The target is a DUF2007 domain-containing protein from Bacillota: MAEEWTILMEAANDIEADIICGFLEDKGIPARKADSSPYSGAMRIIGGSAVEVQVLVPHSFLKQAEKVIRDFNKPGKGS

The starting nanobody, numbered sequentially along its chain: QVQLQESGGGLVQSGGSLRLSCAASRNIEDLFFIGWYRQAPGNQRELVASILANGNISYVDSVKGRFTISRDIAENTVYLQMNSLNPEDTAVYYCKGSSVSGDSTYQYWGKGTQVTVSS

Co-folded model of the target and the binder:
Amino acid sequence: MAEEWTILMEAANDIEADIICGFLEDKGIPARKADSSPYSGAMRIIGGSAVEVQVLVPHSFLKQAEKVIRDFNKPGKGS
Amino acid sequence: QVQLQESGGGLVQSGGSLRLSCAASRNIEDLFFIGWYRQAPGNQRELVASILANGNISYVDSVKGRFTISRDIAENTVYLQMNSLNPEDTAVYYCKGSSVSGDSTYQYWGKGTQVTVSS
């Protein structure tokens, strides 16, 4: 597929997903939400909350998006 | 693991103000997302206000102009200043944070603090 969308992270709900997507778009990264897929519909609740909304980015932007999200959480502060 | 502890709730008359605090057990800059949720009896928990680690702030329409979210990074504390309160604001208020580590997203919830607004 020429423009594959991949899961970047899971948001706790639709509103948090909108906030995250807006942040990514502000950084020049296309983003969209997806509800639970048929495959995730059989999945149990993940962690301490039900996560129903996936935040997706185009595969070509994945590294840029991860840098924005994960480097935001203390990149380079030691191992 | 991040532990979140809310305080500042209570009983207040309509038109009054309260300031909620959410103390984090460690550096709040590690939280990509920090927000305040509320849950009134019989309703689903709803997001009220949020602040991203980069400083971006969002509010739901029903509280814009009345509520202000802020943070004190040195104190590892997030605040919600609530002004012009009305009975519809009565709820348990929860502090909620999110972090991303490796391939996983983590969600952290406080225990909640009751806000009751009398008419």
């Amino acid at each position: 597929m020429a423009e594959e969308w991949t899961i970047l992270m899971e948001a706790a709900n639709d509103i948090e997903a909108d906030i995250i997507c807006g942040f990514l778009e502000d950084k020049g990264i296309p983003a969209r939400k997806a509800d639970s897929s048929p495959y995730s519909g059989a999945m149990r609740i993940i962690g301490g909350s039900a996560v129903e909304v996936q935040v997706l980015v185009p595969h070509s932007f994945l590294k840029q998006a991860e840098k924005v999200i994960r480097d935001f959480n203390k990149p380079g502060k030691g191992s | 693991q991040v532990q979140l502890q809310e305080s500042g709730g209570g009983l207040v008359q309509s038109g009054g103000s309260l300031r909620l605090s959410c103390a984090a057990s460690r550096n709040i800059e590690d939280l990509f997302f920090i927000g305040w949720y509320r849950q009134a009896p019989g309703n689903q928990r709803e997001l009220v206000a949020s602040i991203l680690a980069n400083g971006n702030i969002s509010y739901v329409d029903s509280v814009k102009g009345r509520f202000t979210i802020s943070r004190d990074i040195a104190e590892n504390t997030v605040y919600l200043q609530m002004n012009s309160l009305n009975p519809e604001d009565t709820a348990v208020y929860y502090c909620k944070g999110s972090s991303v580590s490796g391939d996983s997203t983590y969600q952290y919830w406080g225990k909640g603090t009751q806000v009751t607004v009398s008419s």

All structures and binding changes here are computed predictions rather than measurements.

The F33->Y + L52->F variant of the binder is predicted to bind far less strongly than the starting design. Originally, F33 in CDR1 rests against target E16, and L52 in CDR2 lies on target I19 and F23, all helix residues. Both swaps add bulk and may crowd that helix, but the variant has no reliable pose to check.

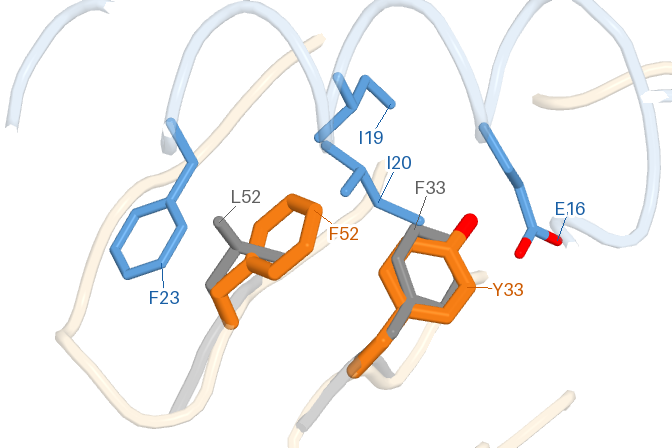
F33->Y + L52->F laid onto the earlier pose near target E16, I19 and F23, with old side chains gray, new ones orange and target residues blue. Throughout, dashed lines are the polar contacts of just the one model drawn; the description keeps to bonds found in a majority of the models.

Predicted binding by the D30->L + N54->D + S58->Y variant surpasses that of the running best, still the starting design. In CDR2, Y58 covers target I19, which serine hardly reached. D54 keeps target F23 and trades contact with target F72 for a salt bridge to target K27. Position 30 only grazes target N73 either way. The CDR2 changes look the likelier contributors, though none is isolated. All three carry forward.

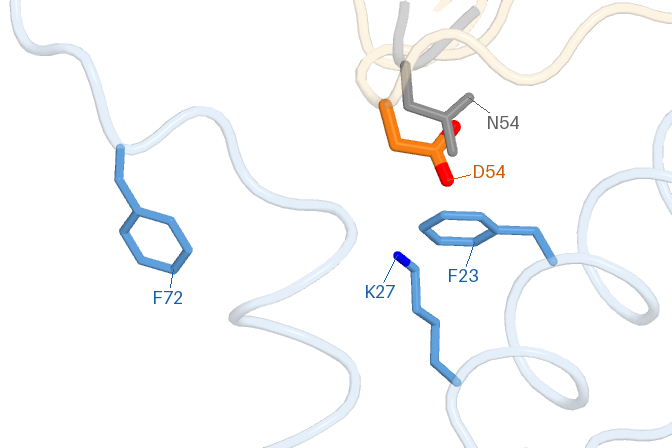
N54->D beside target F23, K27 and F72.

F32->D + F33->Y in the binder is expected to lower affinity sharply. F32 in CDR1 normally sits among target M9, I20, F23 and I69, where burying a carboxylate should be costly. With no dependable pose, I can't separate that from the hydroxyl added beside target E16. Neither swap is kept.

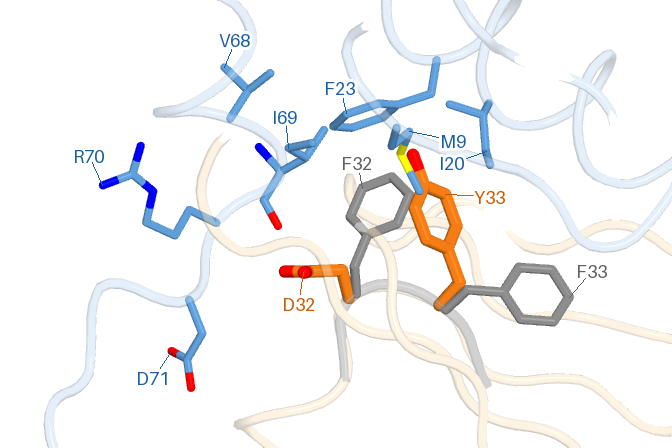
F32->D + F33->Y laid onto the earlier pose near target M9, I20, F23 and I69.

With E29->S + D54->N, modelled binding suffers. S29 in CDR1 gains a backbone hydrogen bond to target N73, while N54 regains target F72 and loses the salt bridge to target K27. Elsewhere, binder Y58 reaches target I15, but binder D103 ends up near the like-charged target E66. The poorer electrostatics may outweigh the new contacts, and the pair is dropped.

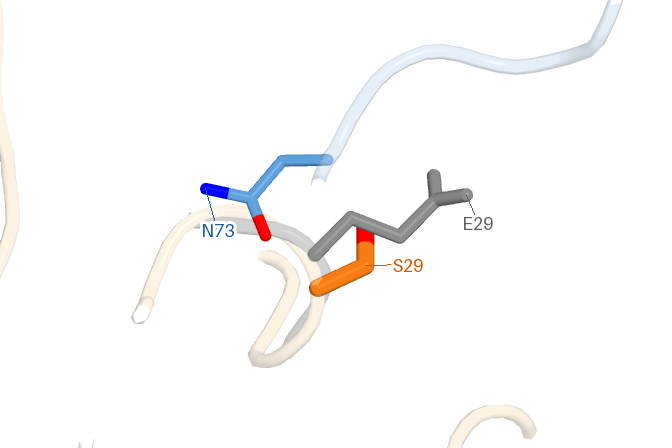
E29->S beside target N73.

In the Y58->L + V100->D variant, the predicted bond with the target is much weaker than in the running best. Y58 had covered target I19, and V100 in CDR3 had nestled against target M9 and I69. No convincing pose emerges, but a charge on that greasy patch is a plausible culprit, as is the lost ring.

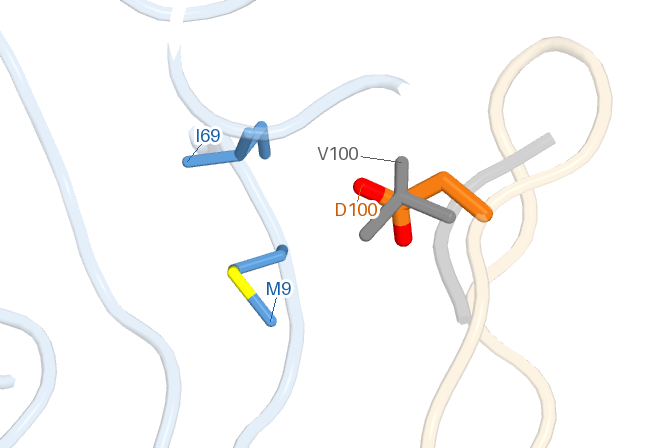
V100->D laid onto the earlier pose near target M9 and I69.

The F33->L + T105->S variant is predicted to bind less strongly than the running best. L33 still meets target E16. In CDR3, T105 had leaned on target E10 and hydrogen-bonded to its backbone, whereas S105 lies against target M9. Binder L47 and Y58 both pick up target I15, apparently too little to repay the lost bond or the smaller side chain at 33.

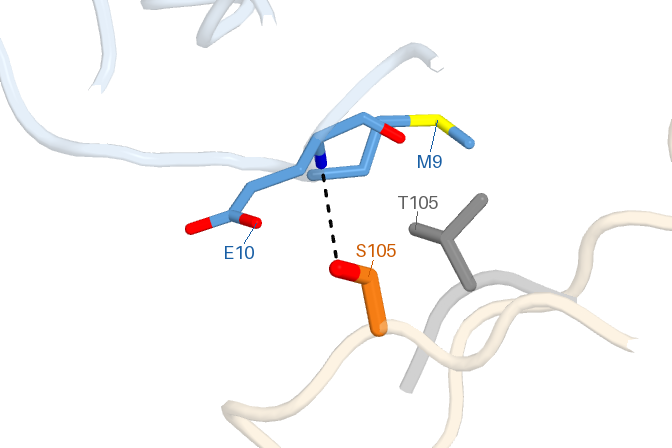
T105->S beside target M9 and E10.

Computed binding by the L30->T + F32->Y + Y58->I variant trails far behind that of the running best, and its placement is uncertain. L30 only skimmed target N73, so I suspect the others more. Y32 brings a hydroxyl to the nonpolar cluster of target M9, I20, F23 and I69, and I58 removes the ring from target I19.

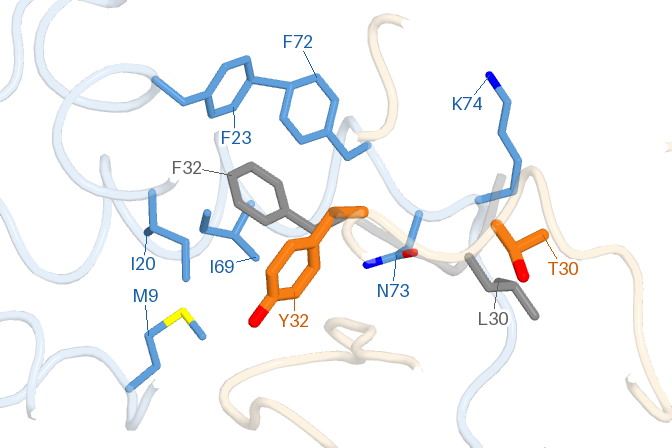
L30->T + F32->Y with target M9, I20, F23, I69 and N73.

D54->G + Q107->M in the binder is expected to raise affinity. In CDR3, M107 gives up glutamine's hydrogen bond to the backbone of target E10 and settles on target A11 and A12, small nonpolar residues that suit a flexible hydrophobe. Binder Y58 also gains target I15. G54 loses target F23 and K27 and just brushes target F72, so the salt bridge is evidently dispensable in this combination. Both swaps join the running best.

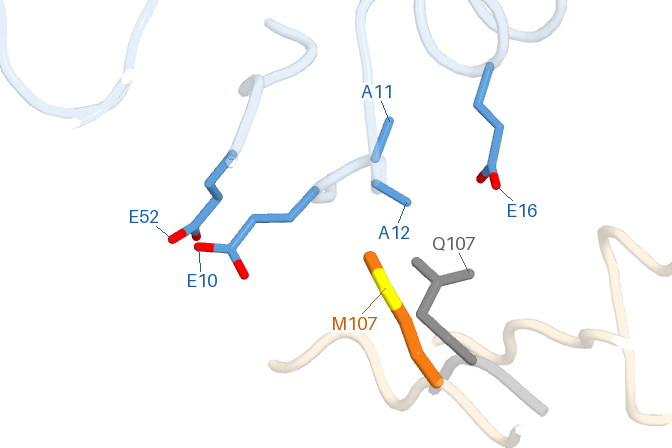
Q107->M beside target E10, A11 and A12.

With L31->P + F32->V + L52->Q, predicted binding suffers badly, and no trustworthy pose remains. Valine likely cannot fill the space F32 occupied among target M9, I20, F23 and I69, and glutamine is a polar substitute against target I19 and F23. L31 hardly met target N73, but proline could distort CDR1. All three are discarded.

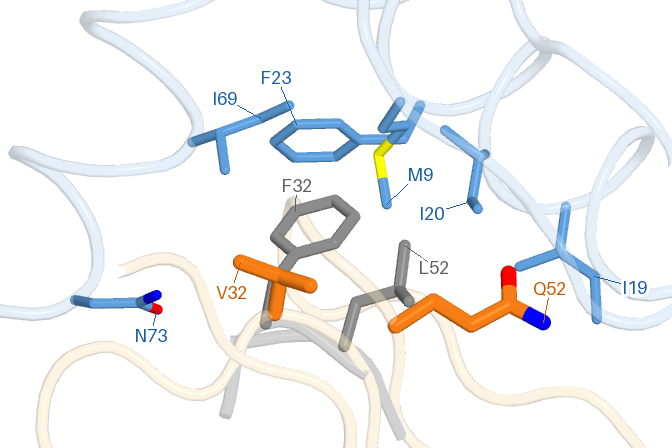
F32->V + L52->Q laid onto the earlier pose near target M9, I19, I20, F23 and I69.

In the F33->H + Y58->T + M107->E variant, the modelled bond with the target is far weaker than in the running best. The old side chains lay against target E16, target I15 and I19, and target A11 and A12, respectively. The new arrangement is uncertain, but the swaps reduce nonpolar surface, and E107 might be repelled by target E10 and E16.

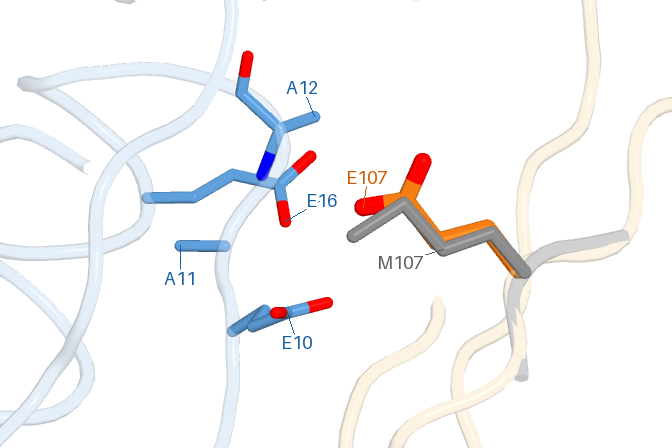
M107->E laid onto the earlier pose near target E10, A11, A12 and E16.

The L30->I + A53->N variant is predicted to bind about as strongly as the running best, which stays in place. Position 30 shifts its glancing contact from target N73 to target K74. In CDR2, N53 gives up alanine's contact with target F72 and only skims target F23 and N73. This edge of the interface seems to tolerate modest changes.

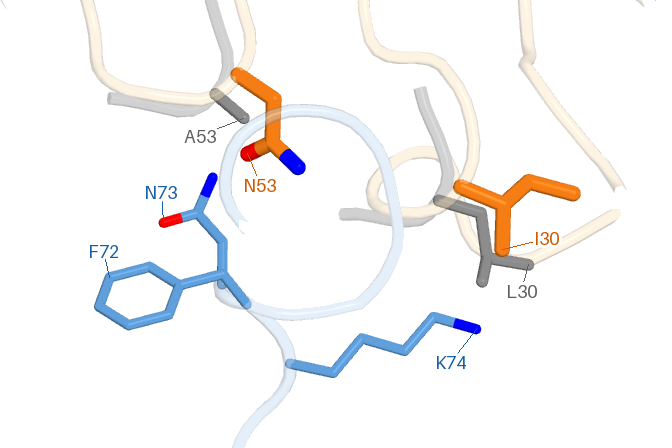
L30->I + A53->N beside target F72, N73 and K74.

Predicted binding by the F33->L + L52->Q variant falls far short of the running best. Without a reliable pose, the fate of the contacts with target E16, I19 and F23 is unknown. The earlier variant containing L33 lost less and kept its pose, which points toward the polar Q52 as the larger problem.

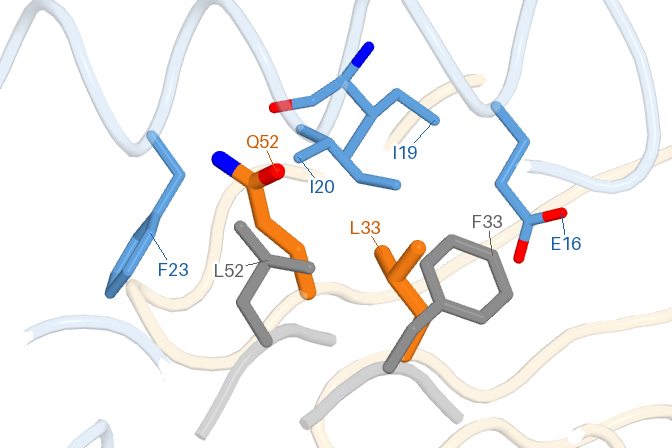
F33->L + L52->Q beside target E16, I19, I20 and F23.

L52->F + G102->R in the binder is expected to lower affinity greatly. F52 keeps target I19 but loses target F23. In CDR3, G102 had made a backbone hydrogen bond to target R70, while R102 merely grazes target E66 and R70. Binder F32, A53 and T105 gain target F72, F23 and M9, respectively, which apparently does not compensate. The pair is dropped.

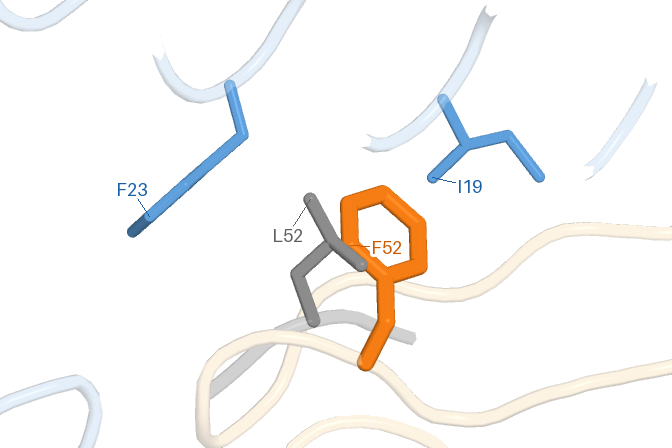
L52->F beside target I19 and F23.

With E29->S + S99->R, computed binding improves. S29 turns a marginal contact with target N73 into a backbone hydrogen bond, perhaps because a smaller, neutral residue lets CDR1 approach. R99 in CDR3, like the serine before it, has no steady target contact, so the contacts don't explain any part it plays. Since E29->S also appeared in a losing pair, it can't take sole credit. Both carry forward.

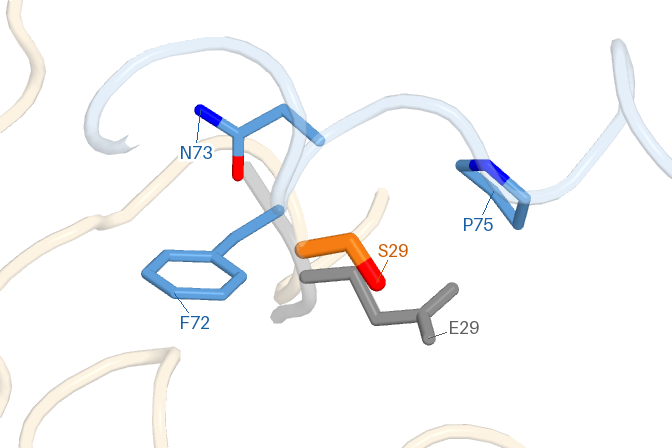
E29->S beside target F72, N73 and P75.

In the A53->F + M107->L variant, the predicted bond with the target is much weaker than in the running best. A53 fitted against target F72, where a phenyl ring may lack room, and branched leucine may sit less easily than methionine on target A11 and A12. Both are guesses, since the variant cannot be placed with confidence.

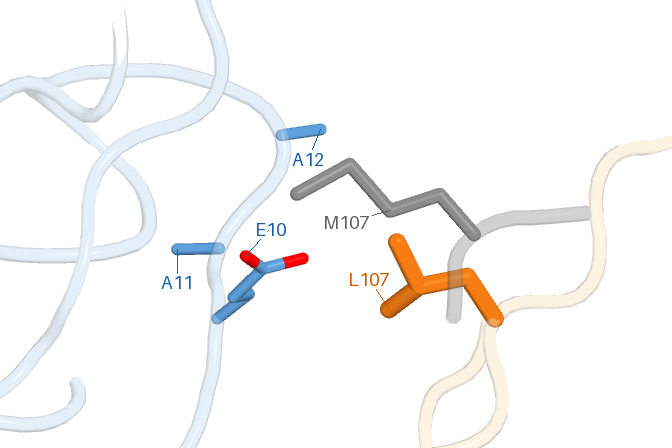
M107->L beside target E10, A11 and A12.

The L30->V + L52->F variant is predicted to bind far less strongly. In the running best, L30 now makes a backbone hydrogen bond to target N73, which V30 loses. F52 touches target I19, I20 and F23, and binder A53 gains target F23, yet binder G102 loses its bond to target R70. The larger ring may shift the binder enough to break those backbone contacts. Neither swap is kept.

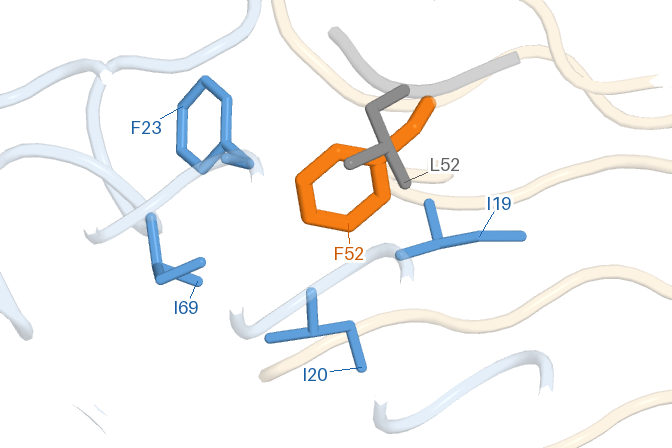
L52->F beside target I19, I20, F23 and I69.

Modelled binding by the L52->F + G54->A variant trails that of the running best by a wide margin. F52 retains target I19 and F23, A54 closes in on target F72, and binder A53 gains target F23, so the contacts don't explain the loss. Still, every variant containing F52 fares badly, which suggests the ring is a poor fit.

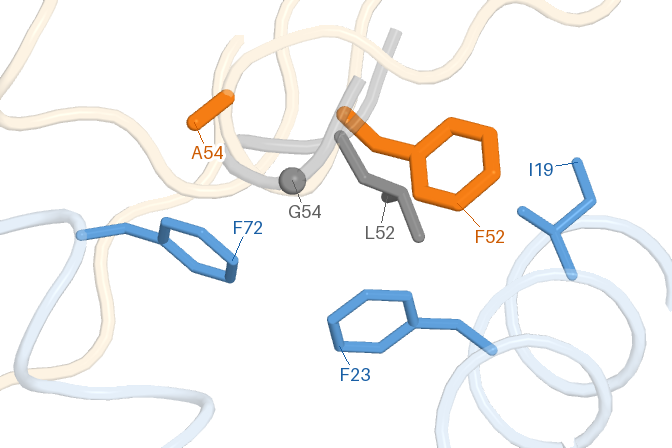
L52->F + G54->A beside target I19, F23 and F72.

L30->P + L52->R in the binder is expected to lower affinity steeply, and it yields no credible pose. Arginine brings a long, charged side chain to target I19 and F23, and proline may disturb the backbone that bonded to target N73. The running best is unchanged.

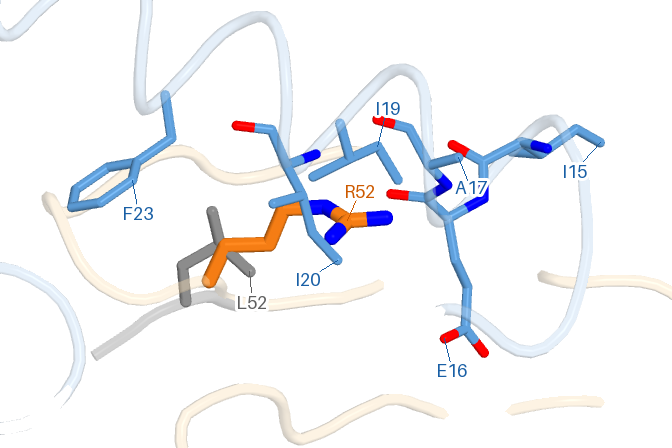
L52->R laid onto the earlier pose near target E16, I19, I20 and F23.

The best design overall carries E29->S + D30->L + N54->G + S58->Y + S99->R + Q107->M. It is predicted to bind far better than the start, with moderate confidence in the modelled interface.

Its sequence is: QVQLQESGGGLVQSGGSLRLSCAASRNISLLFFIGWYRQAPGNQRELVASILAGGNIYYVDSVKGRFTISRDIAENTVYLQMNSLNPEDTAVYYCKGSRVSGDSTYMYWGKGTQVTVSS

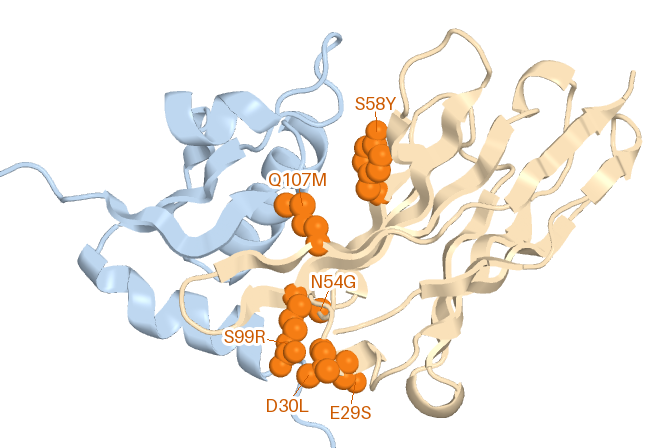
The final complex, with the target pale blue, the binder pale orange and side chains that differ from the start as orange spheres.

For this target, the predictions favor a closely fitted nonpolar center. That means binder F32 among target M9, I20, F23 and I69, binder L52 on target I19 and F23, and binder V100 on target M9 and I69. They also favor extending that surface with an aromatic Y58 over target I15 and I19 and a flexible M107 over target A11 and A12.

Around the center, the best model holds target E16 with the binder's F33 ring, a K96 salt bridge and a hydrogen bond from Y37, which also bonds to target N13. Binder S29 and L30 make backbone hydrogen bonds to target N73, G102 makes one to target R70, and T105 bonds to the backbone of target E10. Binder positions 30, 53 and 54 appear to allow some variation.

The predictions argue against charged or polar side chains on the nonpolar patch, resizing binder F32 or L52, replacing the rings at 33 and 58, and trading the hydrogen bonds at 30, 102 and 105 for extra packing. Every variant combines swaps, so treat each single-position preference as an inference.